The target is a HAD superfamily, subfamily IIIB acid phosphatase from Bacteroidota.

Target sequence: MTISFDLDDTLIPGVKRFNTEPQTFLQKLCGIEKLRLGTIDLIQTLQAQGHTIFIYTTSFRKTRKIWWTFRSYGIKPDKIINQTIHEKILGENRKYYSKYPPAFAIDIHIDDSKGVEMEGNRFNFKTIIIAEDNPNWTEFILNTISA

Starting antibody Fv, with the heavy and light chains each numbered sequentially: VH: DVQLQESGPSLVKPSQTLSLTCSVTGDSPYTLSWSWIRKFPGNRLEYMGYVALEGGSKYNPSLKSRISITRDTSKNQYYLDLNSVTTEDTATYYCANYALTYWGQGTLVTVSA VL: DIVLTQSPATLSVTPGNSVSLSCRASQSVSNYLHWYQQKSHESPRLLIKYASTRESGIPSRFRGRGRGTRFRLSINSVETEDFGMYFCQQSRRLPYTFGGGTKLEIK

All structures and binding outcomes here are computer predictions, not measurements.

If heavy alanine 99 became glycine, would you expect a stronger or weaker binder? Neither; predicted binding is comparable, and the parent sequence, our best design so far, stays as it is. The alanine methyl rests against target Asn124, which glycine only grazes, and light Arg93 loses a hydrogen bond to the backbone of target Ala147. Neither contact seems to count for much.

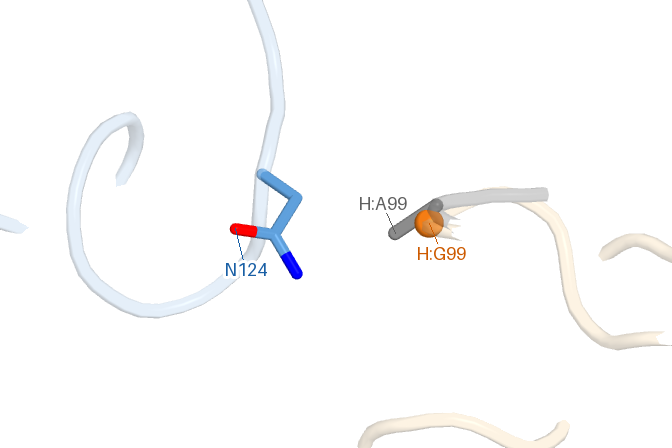
Heavy alanine 99 to glycine beside target Asn124, with old side chains in gray, new ones in orange and target residues in blue. Only one of the repeated predictions is pictured each time, with dashes for its possible hydrogen bonds; the text counts only contacts that most of the models share.

What do heavy alanine 52 to methionine, glutamate 54 to methionine and alanine 99 to asparagine, plus light leucine 94 to histidine, do to binding? They greatly weaken predicted binding. In the parent sequence, heavy Ala52 nestles against target Ala103, Phe104 and Ala105, while heavy Glu54 forms a salt bridge with target Lys79. The variant cannot be placed reliably, so its contacts are unknown. Crowding at heavy 52 is plausible, but any of the four substitutions could contribute.

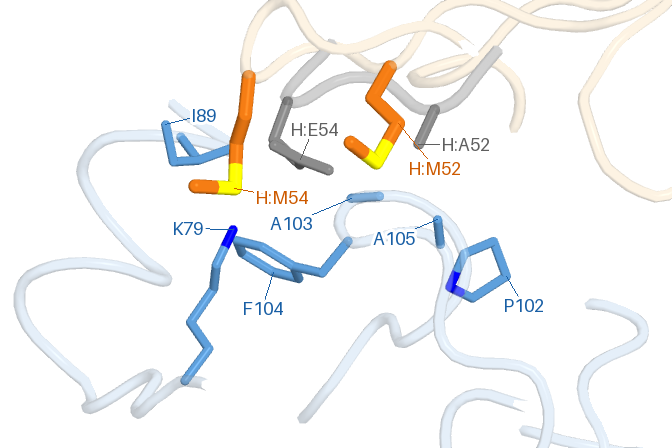
Heavy glutamate 54 and alanine 52 to methionine, with target Lys79, Ile89 and Pro102 through Ala105.

Is binding gained or reduced with light leucine 94 to phenylalanine? Reduced, the prediction says. The leucine only brushes target Asp107, and the variant yields no trustworthy structure. A rigid, oily ring may fit poorly beside that carboxylate, though the contacts cannot confirm it.

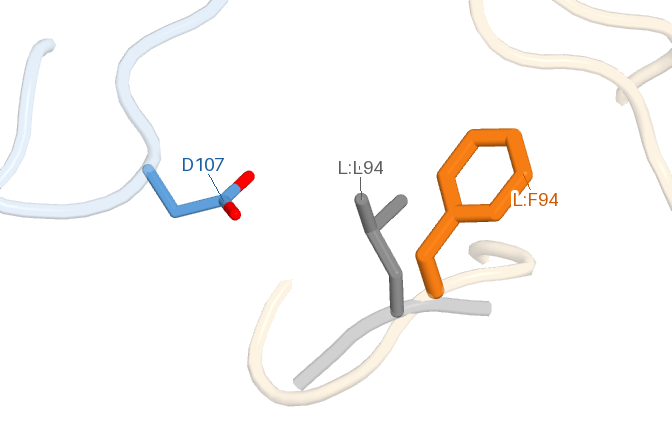
Light leucine 94 to phenylalanine near target Asp107.

If we change heavy glutamate 54 to serine, do we lose affinity? No, predicted affinity is kept, though the parent sequence retains glutamate. Serine gives up the salt bridge to target Lys79 and the contact with target Ile89. It still touches target Phe104, preserves the main-chain pairing with target Ala103 and adds its own hydrogen bond to that backbone. The charge appears replaceable.

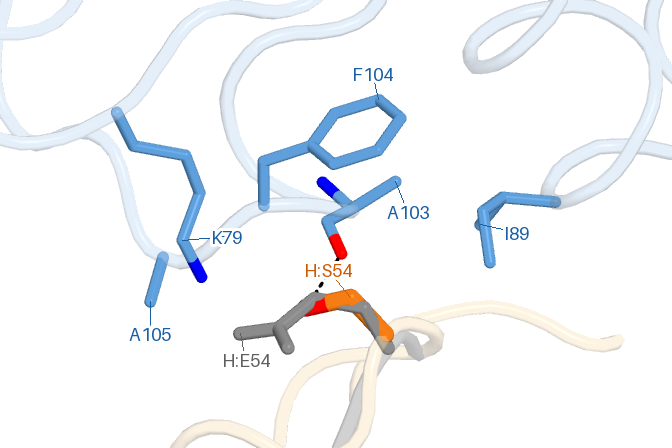
Heavy glutamate 54 to serine, with target Lys79, Ile89, Ala103 and Phe104.

True or false: heavy alanine 52 to histidine with light serine 28 to tyrosine would favor binding? False; the pair is predicted to disfavor it strongly, and no dependable arrangement emerges. Light Ser28 sits at the rim, just reaching target Ala147, whereas heavy Ala52 lies snugly against target residues 103 to 105. That makes the histidine the likelier culprit, although this step does not isolate it.

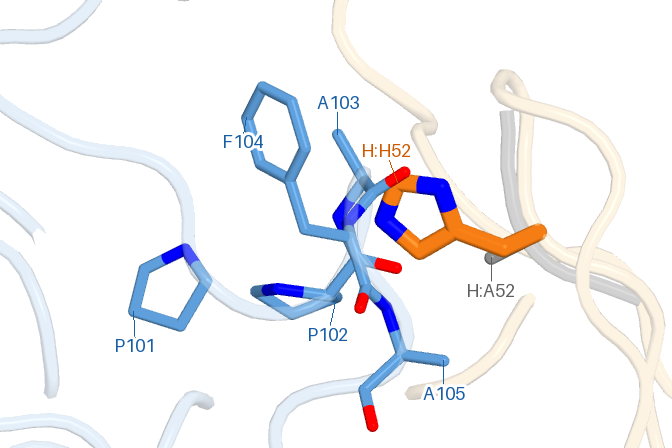
Heavy alanine 52 to histidine, laid onto the parent's pose beside target Pro101 through Ala105.

How do heavy alanine 52 to phenylalanine and lysine 58 to glutamate, with light arginine 92 to tyrosine and leucine 94 to tyrosine, alter recognition? Predicted recognition worsens sharply, leaving the new contacts uncertain. Heavy Lys58 normally pairs with target Asp107 and hydrogen-bonds to target Thr2, so reversing its charge could turn attraction into repulsion. Tyrosine is unlikely to reproduce the bonds from light Arg92 to the backbone of target Thr144 and Ala147. With extra bulk at heavy 52 and light 94 too, blame cannot be assigned.

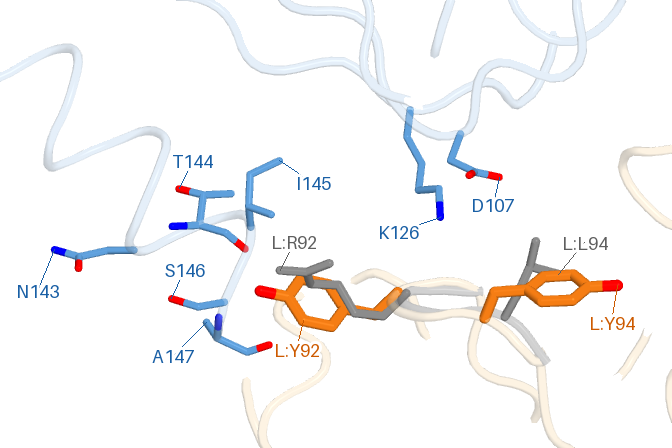
Light arginine 92 and leucine 94 to tyrosine, laid onto the parent's pose with target Asp107, Lys126 and Asn143 through Ala147.

With heavy serine 28 to asparagine and tyrosine 98 to phenylalanine, plus light tyrosine 32 to asparagine and arginine 93 to glycine, is the binder stronger or weaker? Much weaker in the prediction, with no reliable complex to inspect. In the parent sequence, heavy Tyr98 leans on target Pro102, light Tyr32 lies against target Lys126, and light Arg93 bonds to the backbone of the target's last three residues. Removing the light chain's ring and guanidinium group may be costly, but the four effects are inseparable.

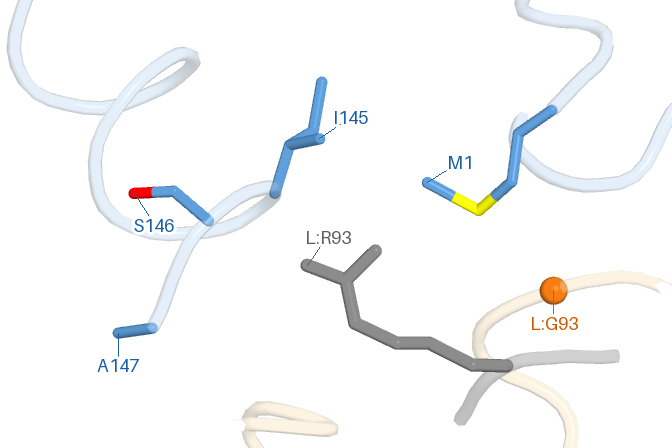
Light arginine 93 to glycine, with target Met1, Ile145, Ser146 and Ala147.

What do heavy serine 33 to proline and light tyrosine 50 to lysine do to binding? They strengthen predicted binding, and both enter the parent sequence. Proline trades serine's hydrogen bond to the backbone of target Pro102 for nonpolar contact with target Tyr100 and Pro102. Where the tyrosine touched target Asn124, lysine hydrogen-bonds to target Asn121.

Elsewhere, heavy Asp27 gains a bond to target Tyr96 and light Lys49 to the backbone of target Arg122, while heavy Tyr50 eases off target Ala105. Either substitution, or both, could supply the gain.

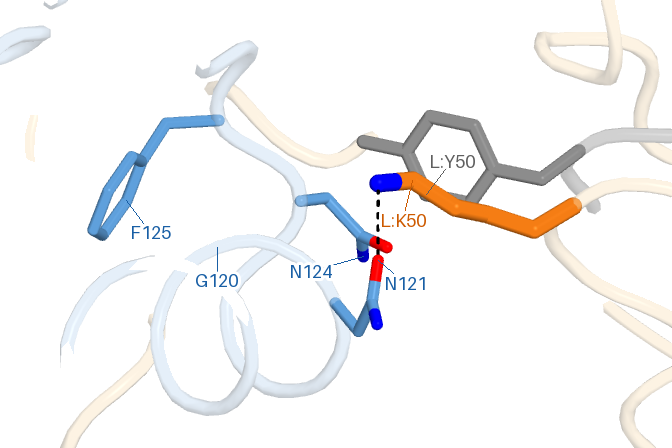
Light tyrosine 50 to lysine, with target Gly120, Asn121, Asn124 and Phe125.

Is binding gained or reduced with light lysine 50 to glutamine? Gained, as modelled, and glutamine is carried forward. It stays against target Asn121 without lysine's hydrogen bond, and light Arg92 loses a backbone bond to target Lys126. The contacts therefore do not explain the gain. Perhaps a neutral amide is cheaper to bury here than a charge.

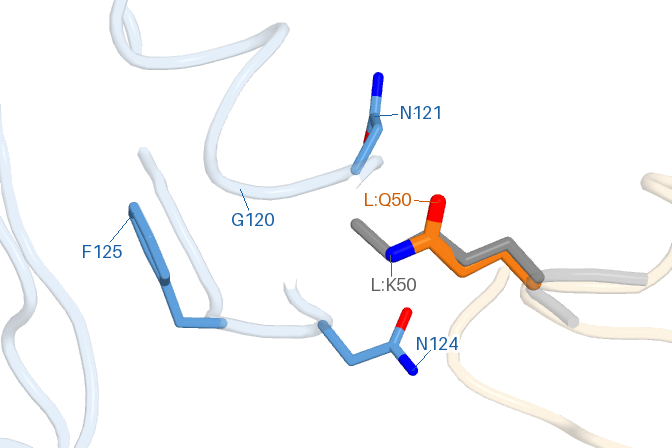
Light lysine 50 to glutamine, with target Gly120, Asn121, Asn124 and Phe125.

If we change heavy tyrosine 50 to asparagine, do we lose affinity? Yes, predicted affinity falls steeply. The tyrosine only skims target Pro102, Ala105 and Ile106, but the shorter asparagine makes no lasting contact, and heavy Lys58 loses its bond to target Thr2. The ring may fill space and brace its neighbors.

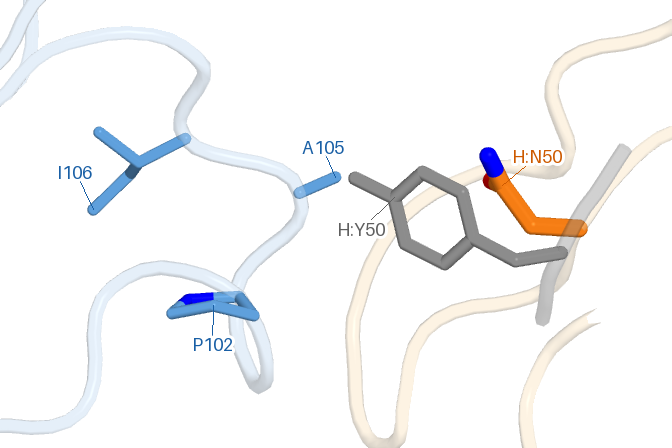
Heavy tyrosine 50 to asparagine, with target Pro102, Ala105 and Ile106.

True or false: heavy tyrosine 50 to arginine with light lysine 49 to tyrosine would favor binding? False; they are predicted to disfavor it. Arginine forms a salt bridge with target Asp107, and the new framework tyrosine settles against target Asn121, which lysine only grazed. Heavy Tyr30 and Thr31 also gain hydrogen bonds. Against that, heavy Lys58 again lets go of target Thr2, and light Arg93 of the target Ile145 backbone. Losing the ring at heavy 50 may outweigh the additions, though the light substitution could also hurt.

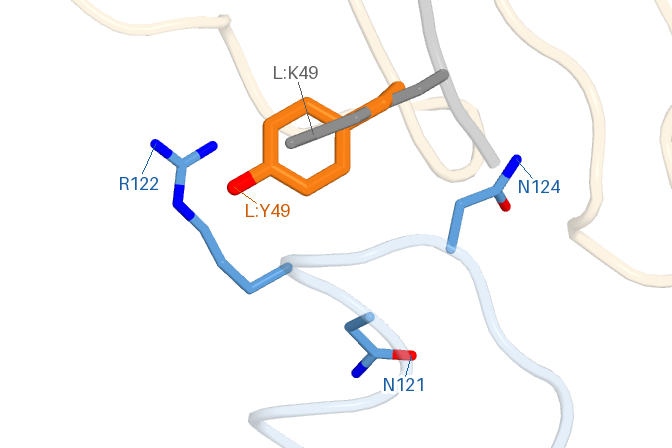
Light lysine 49 to tyrosine, with target Asn121, Arg122 and Asn124.

How does heavy alanine 99 to glycine alter recognition in the current parent sequence? Predicted recognition is essentially unchanged, and alanine stays. As before, the contact with target Asn124 fades at no apparent cost.

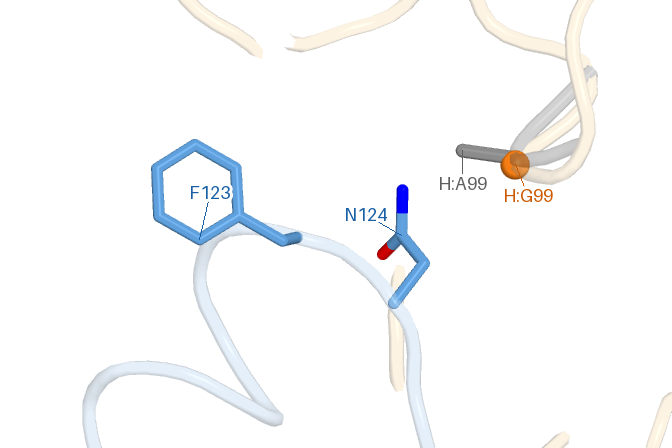
Heavy alanine 99 to glycine, with target Phe123 and Asn124.

Would heavy glutamate 54 to threonine, glycine 56 to alanine, serine 57 to threonine and alanine 99 to glycine make a stronger or weaker binder? Stronger, by prediction, and all four are kept. Heavy Thr54 preserves contact with target Ile89 and Phe104 and the main-chain bond to target Ala103, without placing a charge against those oily side chains. Heavy Ala56 just reaches target Ala105, heavy Thr57 stays off the target, and heavy Gly99 loosens from target Asn124.

Meanwhile, heavy Leu32 settles against target Tyr97 and Tyr100, light Lys49 bonds to the backbone of target Asn121, and heavy Lys58 loses its bond to that of target Ala105. Glycine 99 was neutral alone, so the gain probably involves the other three.

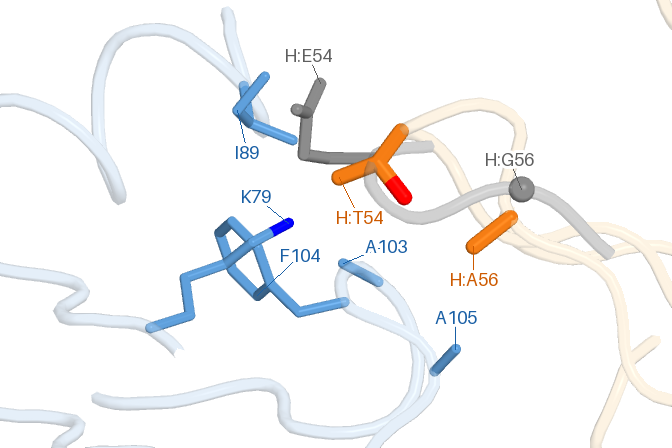
Heavy glutamate 54 to threonine and glycine 56 to alanine, with target Lys79, Ile89 and Ala103 through Ala105.

What does heavy threonine 31 to lysine do to binding? It strengthens computed binding and joins the parent sequence. Threonine had no stable contact, but the longer lysine donates a hydrogen bond to target Asn93. Nearby, heavy Asp27 gains a salt bridge with target Lys95 and closer contact with target Tyr96. Heavy Leu32 exchanges its packing against target Tyr97 and Tyr100 for a backbone bond to the latter, so the benefit may be spread across the loop.

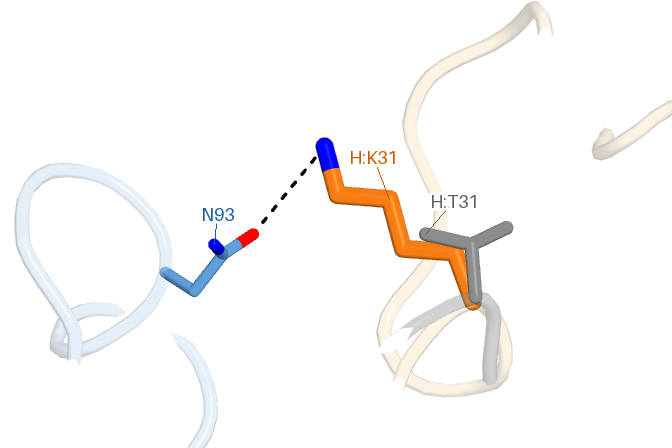
Heavy threonine 31 to lysine beside target Asn93.

Is binding gained or reduced with heavy lysine 31 to glutamate, plus light glutamine 50 to tyrosine, serine 91 to aspartate and tyrosine 96 to phenylalanine? Greatly reduced in the prediction, so none is kept. Glutamate cannot donate lysine's bond to target Asn93, and heavy Asp27 loses its hold on target Lys95 and Tyr96. Light Gln50, by now hydrogen-bonded to target Asn121, gives way to a ring making only glancing contacts. Light Asp91 keeps the backbone bond to target Lys126, while light Phe96 loses a faint contact there. The lost polar contacts probably matter, but no single substitution can be blamed.

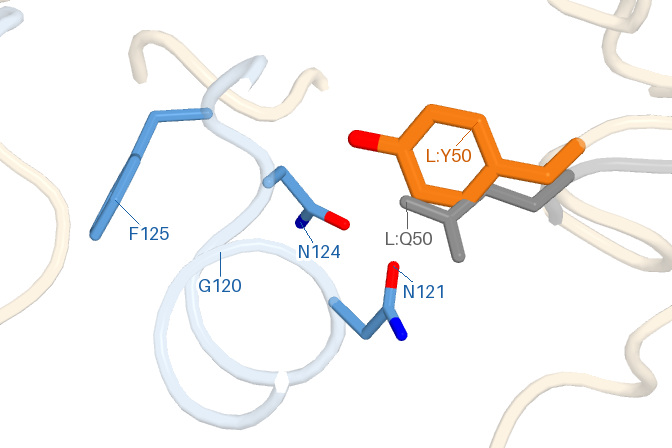
Light glutamine 50 to tyrosine, with target Gly120, Asn121, Asn124 and Phe125.

The best design carries heavy Lys31, Pro33, Thr54, Ala56, Thr57 and Gly99, with light Gln50. It is predicted to bind far better than the starting antibody, through a confidently modelled interface.

Final sequence: VH: DVQLQESGPSLVKPSQTLSLTCSVTGDSPYKLPWSWIRKFPGNRLEYMGYVALTGATKYNPSLKSRISITRDTSKNQYYLDLNSVTTEDTATYYCANYGLTYWGQGTLVTVSA VL: DIVLTQSPATLSVTPGNSVSLSCRASQSVSNYLHWYQQKSHESPRLLIKQASTRESGIPSRFRGRGRGTRFRLSINSVETEDFGMYFCQQSRRLPYTFGGGTKLEIK

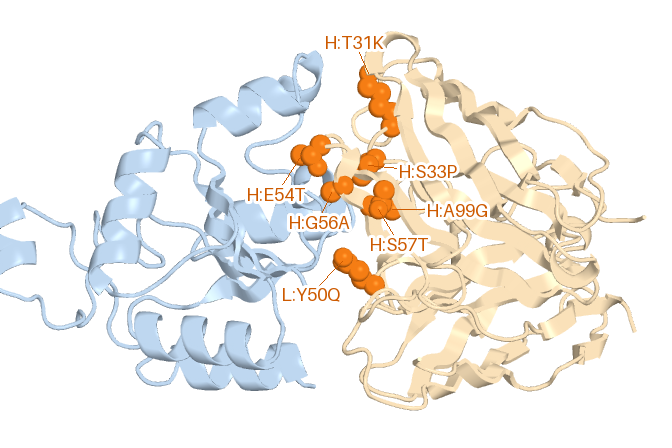
The final complex, with the target in pale blue, the binder in pale orange and substituted side chains as orange spheres.

For this target, the predictions favor a heavy chain that fits closely along target residues 93 to 107. In the first heavy loop, that means an acid at 27 for target Lys95, rings at 29 and 30 against target Phe123, and a long hydrogen-bond donor at 31 for target Asn93. Heavy Pro33 suits target Tyr100 and Pro102, though it was never tested alone. In the second heavy loop, they favor tyrosine at 50, a small residue at 52, main-chain bonds from 53 and 54 to target Ala103, and lysine at 58 facing target Asp107. Heavy 54 needs no charge, and heavy 99 accepts alanine or glycine.

On the light chain, the favored design offers glutamine at 50 to target Asn121, a ring at 32 to target Lys126, and arginine at 92 to the target's C-terminal backbone. The predictions argue against replacing heavy Tyr50, however slight its contacts look, and against phenylalanine at light 94. Bulk at heavy 52 and acids at heavy 31 or 58 also look risky, although that evidence comes only from combined substitutions.